Biochemist: How does a small protein grip a site that mixes acidic side chains, loop backbone and a few hydrophobic groups, when every polar group it covers must give up water? The target is a putative ferredoxin subunit from Gammaproteobacteria, and the binder is a 66-residue minibinder.

The target sequence is: MNTVENREAIVATSAQYVPLCPADALAPGEMSRFDPEGMDPIVLCNYQGDYYALEDECTHAIASMAEGEFVEDQLVCPVHGGRFCVTTGAATKLPCRQALKTWPISIVDGVVCLQID

The starting binder is: LRPLSFAEVRRLLRKNARRMIGEREGDRLLDAFSEEDFRELQRLAREGFPMYDSEAVLEWLRRKYQ

Modelled complex:
């Protein structure tokens, strides 16, 4: 039994995963927006080789975080330069006050997967 | 910034309004928010109105629908 069959069995019986992209899709310091079915948009970020998934939509501005900047461990909103910590979602610079929601990420058979409760 | 559609602006603004001014008042304003209002915001934005600032837009809607 190979890793593909084992992965399929795990997915079927353990957790709800949403596949996003291949694990090599983003380089460190890159981010990309995804629009999973039945969900608000998310932004997937590669910080120092690790993947983080956050709400794509700024909690203050009418804006996509994927259209802003990704500088060190901060996501920068494109409208007023409010900031969020990429690893926690915490708002770190005004005018942003409310955190971005985050989701755990698993890499399964070379695929980055969003873990849904 | 890429342009957002009316539907995208209304949805995201409602999400932020619920956070900022509560579900009842947020939904009241966003239920009233029309495509004509969106076009007016786009016209005002050409003159410098910050149409992607949720606080500014919600105050504009409050004045209009109060």
């Amino acid at each position: 039994m190979n890793t593909v069959e084992n992965r399929e069995a795990i997915v079927a019986t353990s957790a709800q995963y949403v596949p996003l992209c291949p694990a090599d899709a983003l380089a460190p310091g890159e981010m990309s927006r995804f629009d999973p079915e039945g969900m608000d948009p998310i932004v997937l970020c590669n910080y120092q080789g690790d993947y983080y998934a956050l709400e794509d939509e700024c909690t203050h501005a009418i804006a996509s975080m994927a259209e802003g900047e990704f500088v060190e461990d901060q996501l920068v909103c494109p409208v007023h330069g409010g900031r969020f910590c990429v690893t926690t979602g915490a708002a770190t610079k005004l005018p942003c006050r409310q955190a971005l929601k985050t989701w755990p990420i698993s890499i399964v058979d070379g695929v980055v997967c969003l873990q849904i409760d | 910034l890429r342009p957002l559609s009316f539907a995208e602006v209304r949805r995201l603004l409602r999400k932020n309004a619920r956070r900022m001014i509560g579900e009842r008042e947020g939904d009241r304003l966003l239920d009233a928010f029309s495509e004509e209002d969106f076009r007016e915001l786009q016209r005002l934005a050409r003159e410098g109105f910050p149409m992607y600032d949720s606080e500014a837009v919600l105050e504009w809607l409050r004045r209009k629908y109060q």

Structural biologist: The structures and the changes in binding are all computed predictions, with none confirmed by measurement. Each design is made from the running best and compared with it.

Biochemist: Does binding survive Arg11Tyr intact?

Structural biologist: No, it is predicted to weaken. Arg11, in the binder's first helix, forms salt bridges with target Asp40 and Glu57. Tyrosine offers only a hydrogen bond to Asp40. Binder Lys15 gains packing against Glu57, but that apparently cannot replace a positive charge beside these carboxylates. The starting design remains the running best.

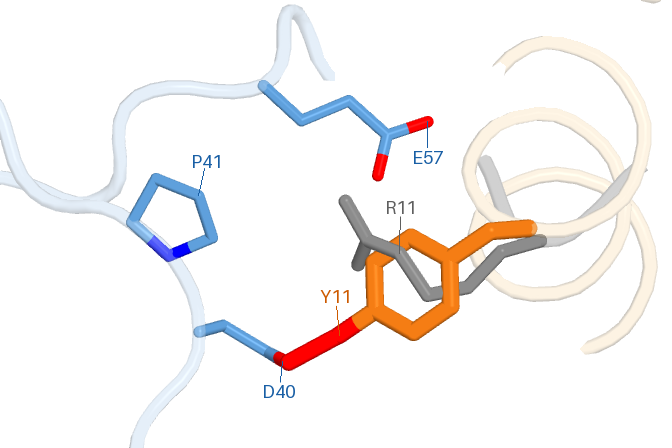
Arg11Tyr near target Asp40, Pro41 and Glu57, with the old side chain gray, the new one orange and target residues blue. Each close-up shows one of several predicted models, with close polar atoms joined by dashes; a bond that most other predictions lack is treated as absent in the text.

Biochemist: How would binding shift with Asp53Ser?

Structural biologist: It would likely weaken sharply, by the prediction. Asp53, in a binder loop, rests against target His80. With serine, no reliable bound arrangement emerges, so there are no new contacts to explain the loss.

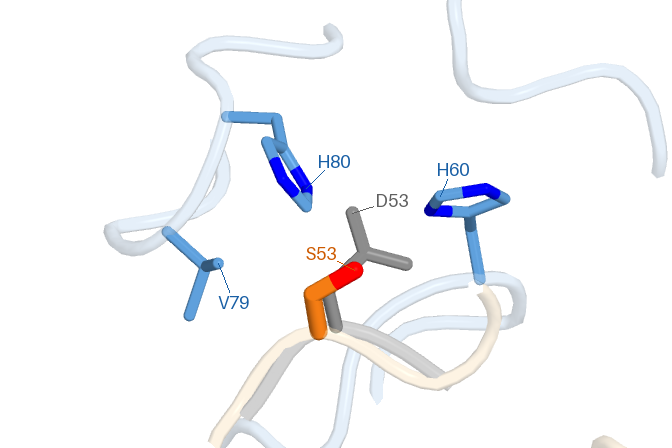
Asp53Ser beside target His60, Val79 and His80.

Biochemist: Does Val9Tyr strengthen or weaken the complex?

Structural biologist: It strengthens the modelled complex. Valine and tyrosine both pack against target Ile62 from the first helix, and the larger ring may cover that hydrophobic side chain more fully. This design becomes the running best.

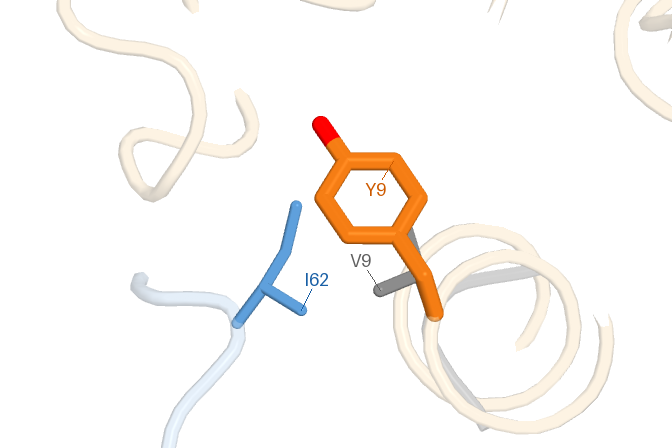
Val9Tyr beside target Ile62.

Biochemist: After Arg19Met, does the binder hold on more or less avidly?

Structural biologist: Less avidly, the prediction suggests. Arg19, further along the first helix, makes a salt bridge to target Glu55 and lies against target Thr59 and Gln98. Methionine keeps the packing but supplies no polar interaction in place of the bridge, which may be the cost. Arginine stays.

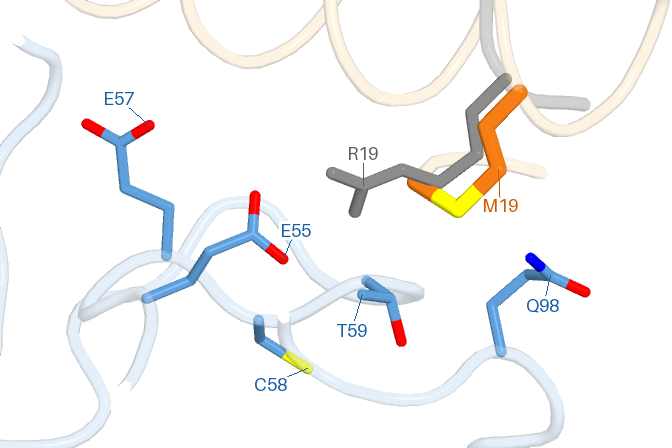
Arg19Met with target Glu55, Thr59 and Gln98.

Biochemist: Is Ala56Asn bad news for binding?

Structural biologist: Neither good nor bad, as predicted binding is about the same. Neither residue makes a lasting target contact from this spot in the binder's fourth helix. The mutation is not carried forward.

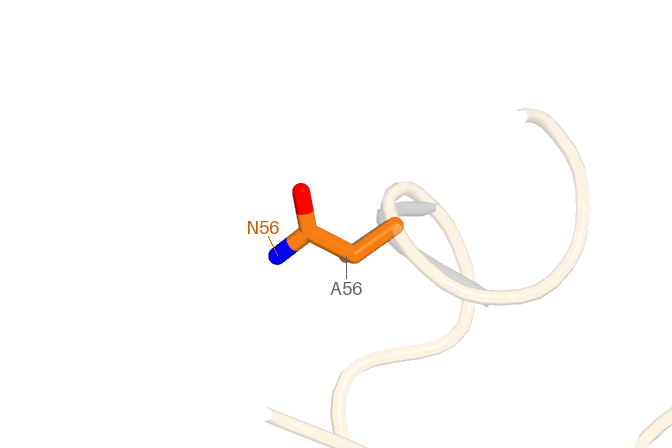
Ala56Asn, with no target residue close enough to be drawn.

Biochemist: Does binding come through Leu13Gln intact?

Structural biologist: No, computed binding weakens. Glutamine still touches target Ile62 from the first helix, but its polar amide is probably a poorer partner than leucine. Elsewhere, binder Glu55 gains a hydrogen bond to target His60, while binder Leu1, Arg2 and Met20 lose contacts with target Pro78, Glu67 and His60, respectively. Leucine is retained.

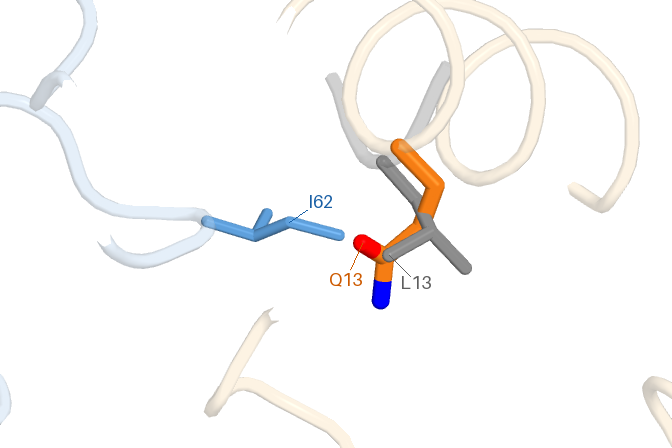
Leu13Gln next to target Ile62.

Biochemist: How would binding shift if the binder took on Glu55Gln?

Structural biologist: It is not expected to shift appreciably. The binder's Glu55, in the fourth helix, only grazes target His60, as does glutamine. Its negative charge seems dispensable, and the running best is unchanged.

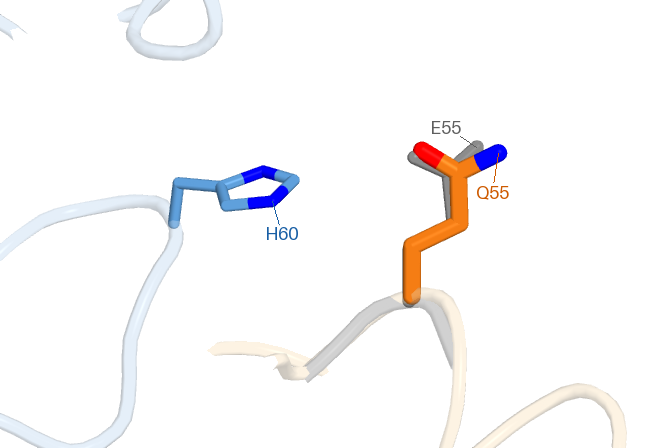
Binder mutation Glu55Gln near target His60.

Biochemist: Does Arg19Ser strengthen or weaken the complex?

Structural biologist: It weakens it in the prediction. Serine hydrogen-bonds to target Gln98, but gives up arginine's salt bridge to target Glu55 and its packing against Thr59 and Gln98. It is probably too short to cover that surface, and it is dropped.

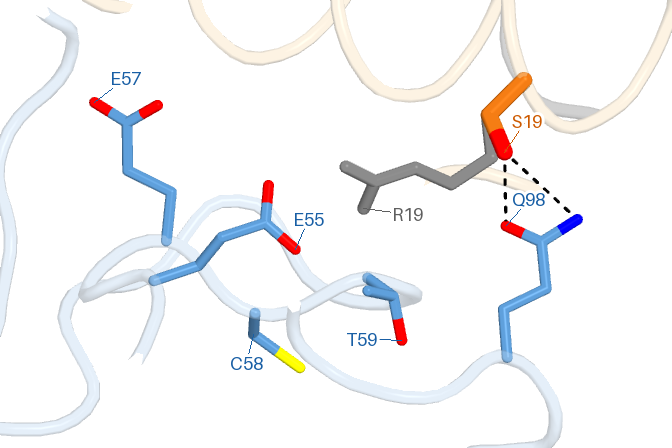
Arg19Ser with target Glu55, Thr59 and Gln98.

Biochemist: After Met20Tyr, is binding more or less avid?

Structural biologist: Less avid, as modelled. Met20, in the first helix, leans on target His60. Tyrosine keeps that contact, reaches target Gln98 and hydrogen-bonds to the backbone of target Thr59, while binder Glu55 settles against His60. These added contacts do not explain the decline. Methionine stays.

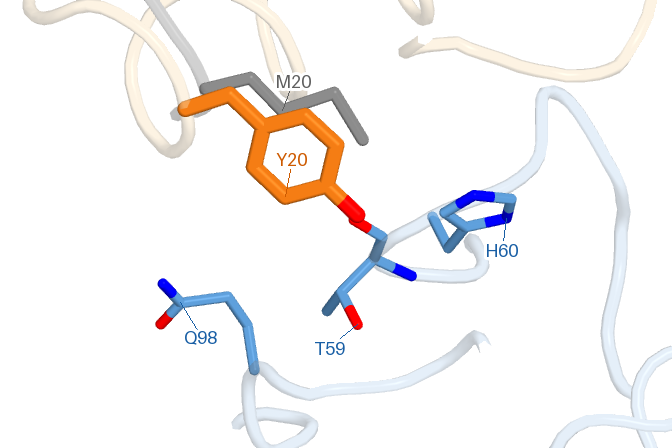
Met20Tyr beside target Thr59, His60 and Gln98.

Biochemist: Is Arg19His/Met51Val bad news for binding?

Structural biologist: No, it is good news for predicted binding. His19 loses the salt bridge to target Glu55, but keeps the packing against Thr59 and Gln98 and adds a hydrogen bond to the Thr59 backbone. Binder loop residue 51 only brushes target Ile62 before and after, and binder Arg2 loses its backbone hydrogen bond to target Glu67. Histidine's mix of packing and hydrogen bonding is a plausible cause, but neither mutation can take the credit alone. Both enter the running best.

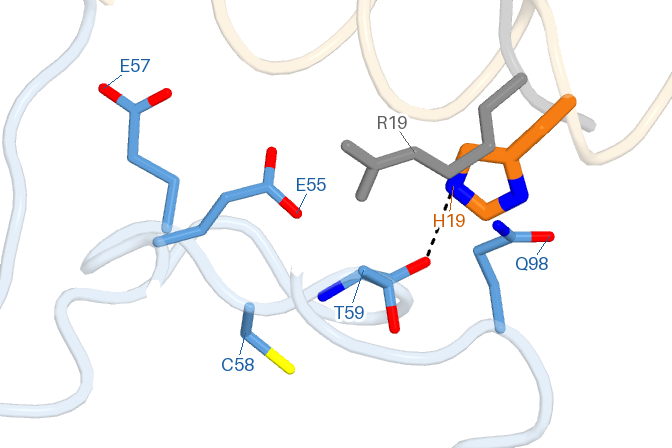
Arg19His with target Glu55, Thr59 and Gln98.

Biochemist: Does binding survive His19Arg/Phe49Gly intact?

Structural biologist: No, it is computed to weaken. Arginine regains the salt bridge to target Glu55, keeps the packing and adds a backbone hydrogen bond with Gln98. However, the bond to the Thr59 backbone goes, as does the one from binder Asn16 to the target His60 backbone. Binder residue 49 has no persistent target contact either way, though glycine could loosen its loop. Either mutation may be responsible, and neither is kept.

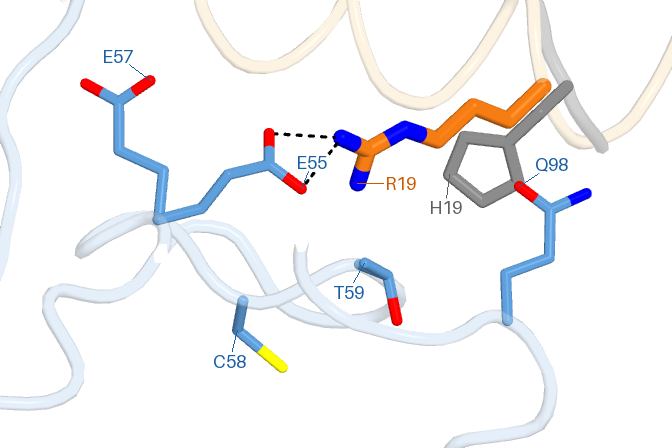
His19Arg with target Glu55, Thr59 and Gln98.

Biochemist: How would binding respond to Ser54Thr?

Structural biologist: It would be expected to weaken. Both residues hydrogen-bond to the backbone of target His60 from the fourth helix, so the contacts give no clear reason. Threonine's extra methyl group may fit awkwardly so near the target's main chain. Serine stays.

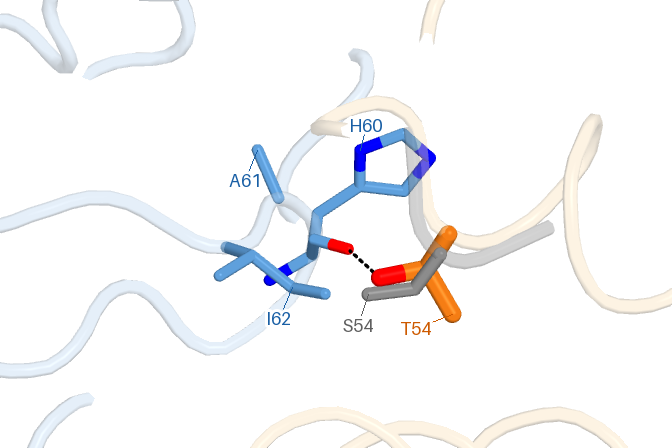
Ser54Thr beside target His60, Ala61 and Ile62.

Biochemist: Does Glu55Lys in the binder strengthen or weaken the complex?

Structural biologist: It weakens the predicted complex. Lysine, like glutamate, scarcely reaches target His60, so direct contacts do not account for this. Since neutral glutamine is tolerated, a positive charge may be unwelcome here. Glutamate is retained.

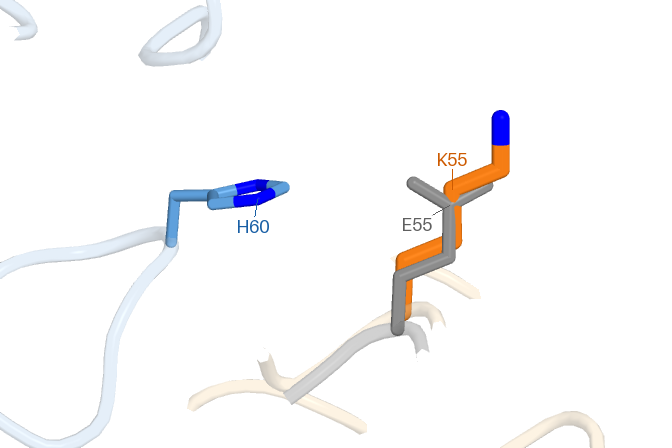
Binder mutation Glu55Lys near target His60.

Biochemist: After Tyr9Gln/Asn16Glu, does the binder bind more or less avidly?

Structural biologist: Far less avidly, by the prediction. In the running best, Tyr9 covers target Ile62. Asn16, on the same helix, hydrogen-bonds to the backbone of target Cys58, His60 and Ala61 and nestles against Thr59 and His60. The mutant cannot be placed on the target with confidence. Charged glutamate lacks asparagine's side-chain hydrogen-bond donor, and glutamine lacks tyrosine's ring, so either could contribute. Both are discarded.

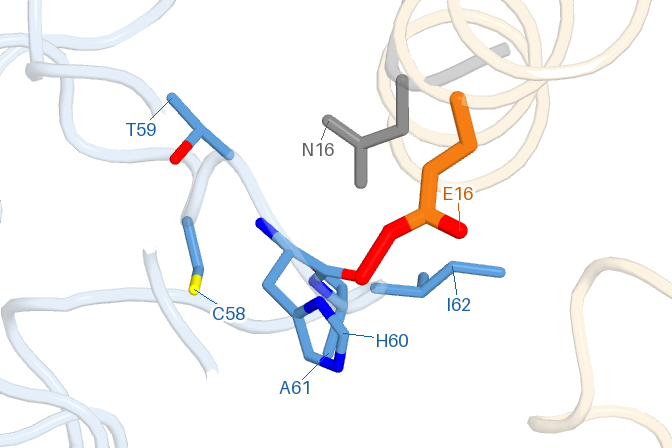
Asn16Glu beside the target loop from Cys58 to Ile62.

Biochemist: Is Asn16Met bad news for binding?

Structural biologist: Yes, very bad news for computed binding. No convincing docked structure results, and this time only position 16 changes. Methionine cannot reproduce the amide's hydrogen bonds to the target backbone, which suggests that Asn16 anchors the helix. Asparagine stays.

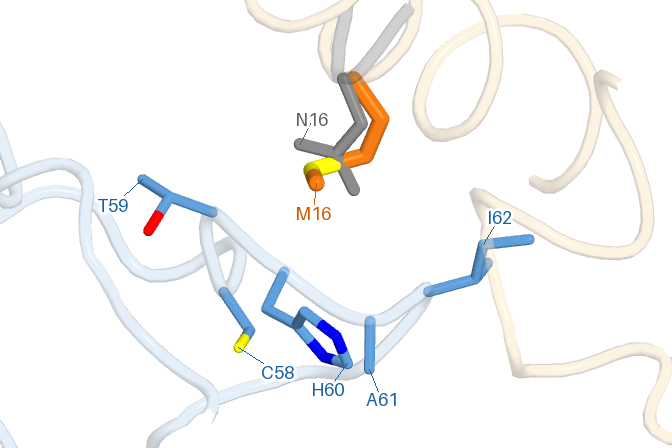
Asn16Met beside the target loop from Cys58 to Ile62.

Biochemist: Does binding remain intact with Tyr9Phe/Tyr52Trp?

Structural biologist: No, it is predicted to weaken greatly. Phe9 still contacts target Ile62. Binder loop residue Tyr52 packs against target Ile62 and Val79 and shares a backbone-to-backbone hydrogen bond with Ile62. Tryptophan keeps that bond and the Val79 contact but loses the Ile62 packing. Its bulk may fit poorly, though the missing hydroxyl at position 9 could also matter. Neither mutation is kept.

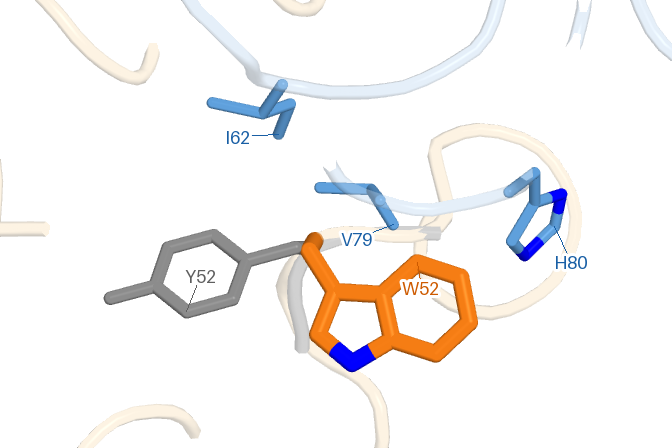
Tyr52Trp with target Ile62, Val79 and His80.

Biochemist: How would binding shift with Tyr52Arg?

Structural biologist: It would probably strengthen, according to the prediction. Arginine preserves the backbone pairing and the packing against target Ile62 and Val79, and adds a hydrogen bond to the Ile62 backbone. Binder Leu1 also gains contact with target Glu67. Arginine's hydrocarbon stem seems to stand in for the ring while its tip donates the new bond. This design becomes the running best.

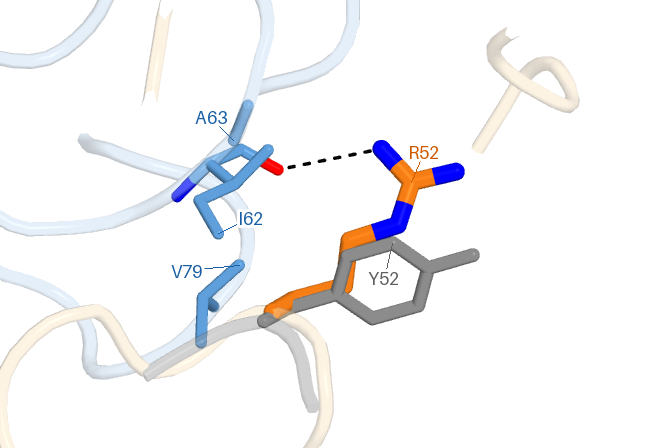
Tyr52Arg with target Ile62, Ala63 and Val79.

Biochemist: Does Leu13Trp strengthen or weaken the complex?

Structural biologist: It severely weakens the modelled complex. Leucine sits against target Ile62, whereas the tryptophan design has no trustworthy bound structure to inspect. Taken with the glutamine result, this suggests that the position needs a hydrophobic side chain of moderate size. Leucine stays.

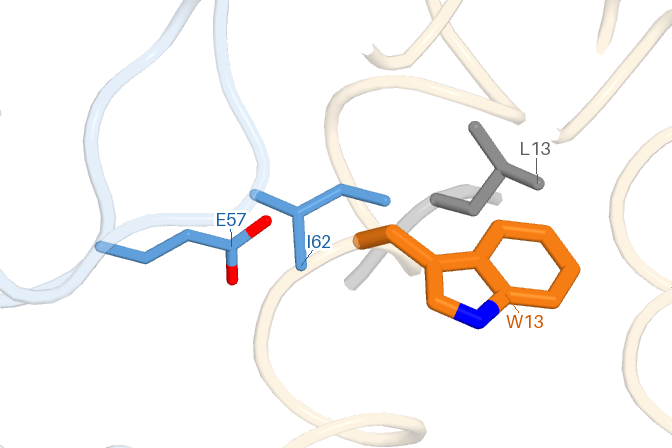
Leu13Trp near target Glu57 and Ile62.

Biochemist: Which design is best overall?

Structural biologist: The one carrying Val9Tyr/Arg19His/Met51Val/Tyr52Arg, which is predicted to bind far better than the starting design.

Its sequence is: LRPLSFAEYRRLLRKNARHMIGEREGDRLLDAFSEEDFRELQRLAREGFPVRDSEAVLEWLRRKYQ

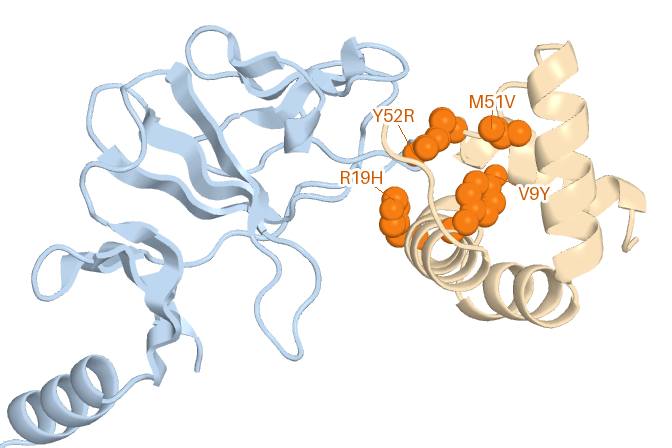
The whole final complex, with the target pale blue, the binder pale orange and the side chains that differ from the start as orange spheres.

Biochemist: What does this target want from a binder?

Structural biologist: The predictions favor hydrogen bonds to the backbone of the target loop from Cys58 to Ile62, supplied by binder Asn16, His19, Arg52 and Ser54. Position 16 does best with its small amide and position 54 with unbranched serine. Positions 19 and 52 seem to suit side chains that both pack and make a polar contact, although histidine's advantage appears only alongside Val51.

Around target Ile62, they favor tyrosine at binder position 9 and leucine at 13, with Leu12 also in contact. Binder Met20 against target His60 and binder Asp53 against target His80 are worth preserving. Positive side chains at binder positions 11 and 15 complement the acidic patch of target Asp40, Glu55 and Glu57, though only position 11 is tested by a mutation.

The predictions argue against tyrosine at binder position 11, a polar or oversized residue at 13, methionine or serine at 19, tyrosine at 20, serine at 53, lysine at 55, and Phe9 combined with Trp52. Extra contacts alone do not assure better predicted binding, so the safer course is to keep the Asn16 hydrogen bonds and the packing around target Ile62 while adding to them.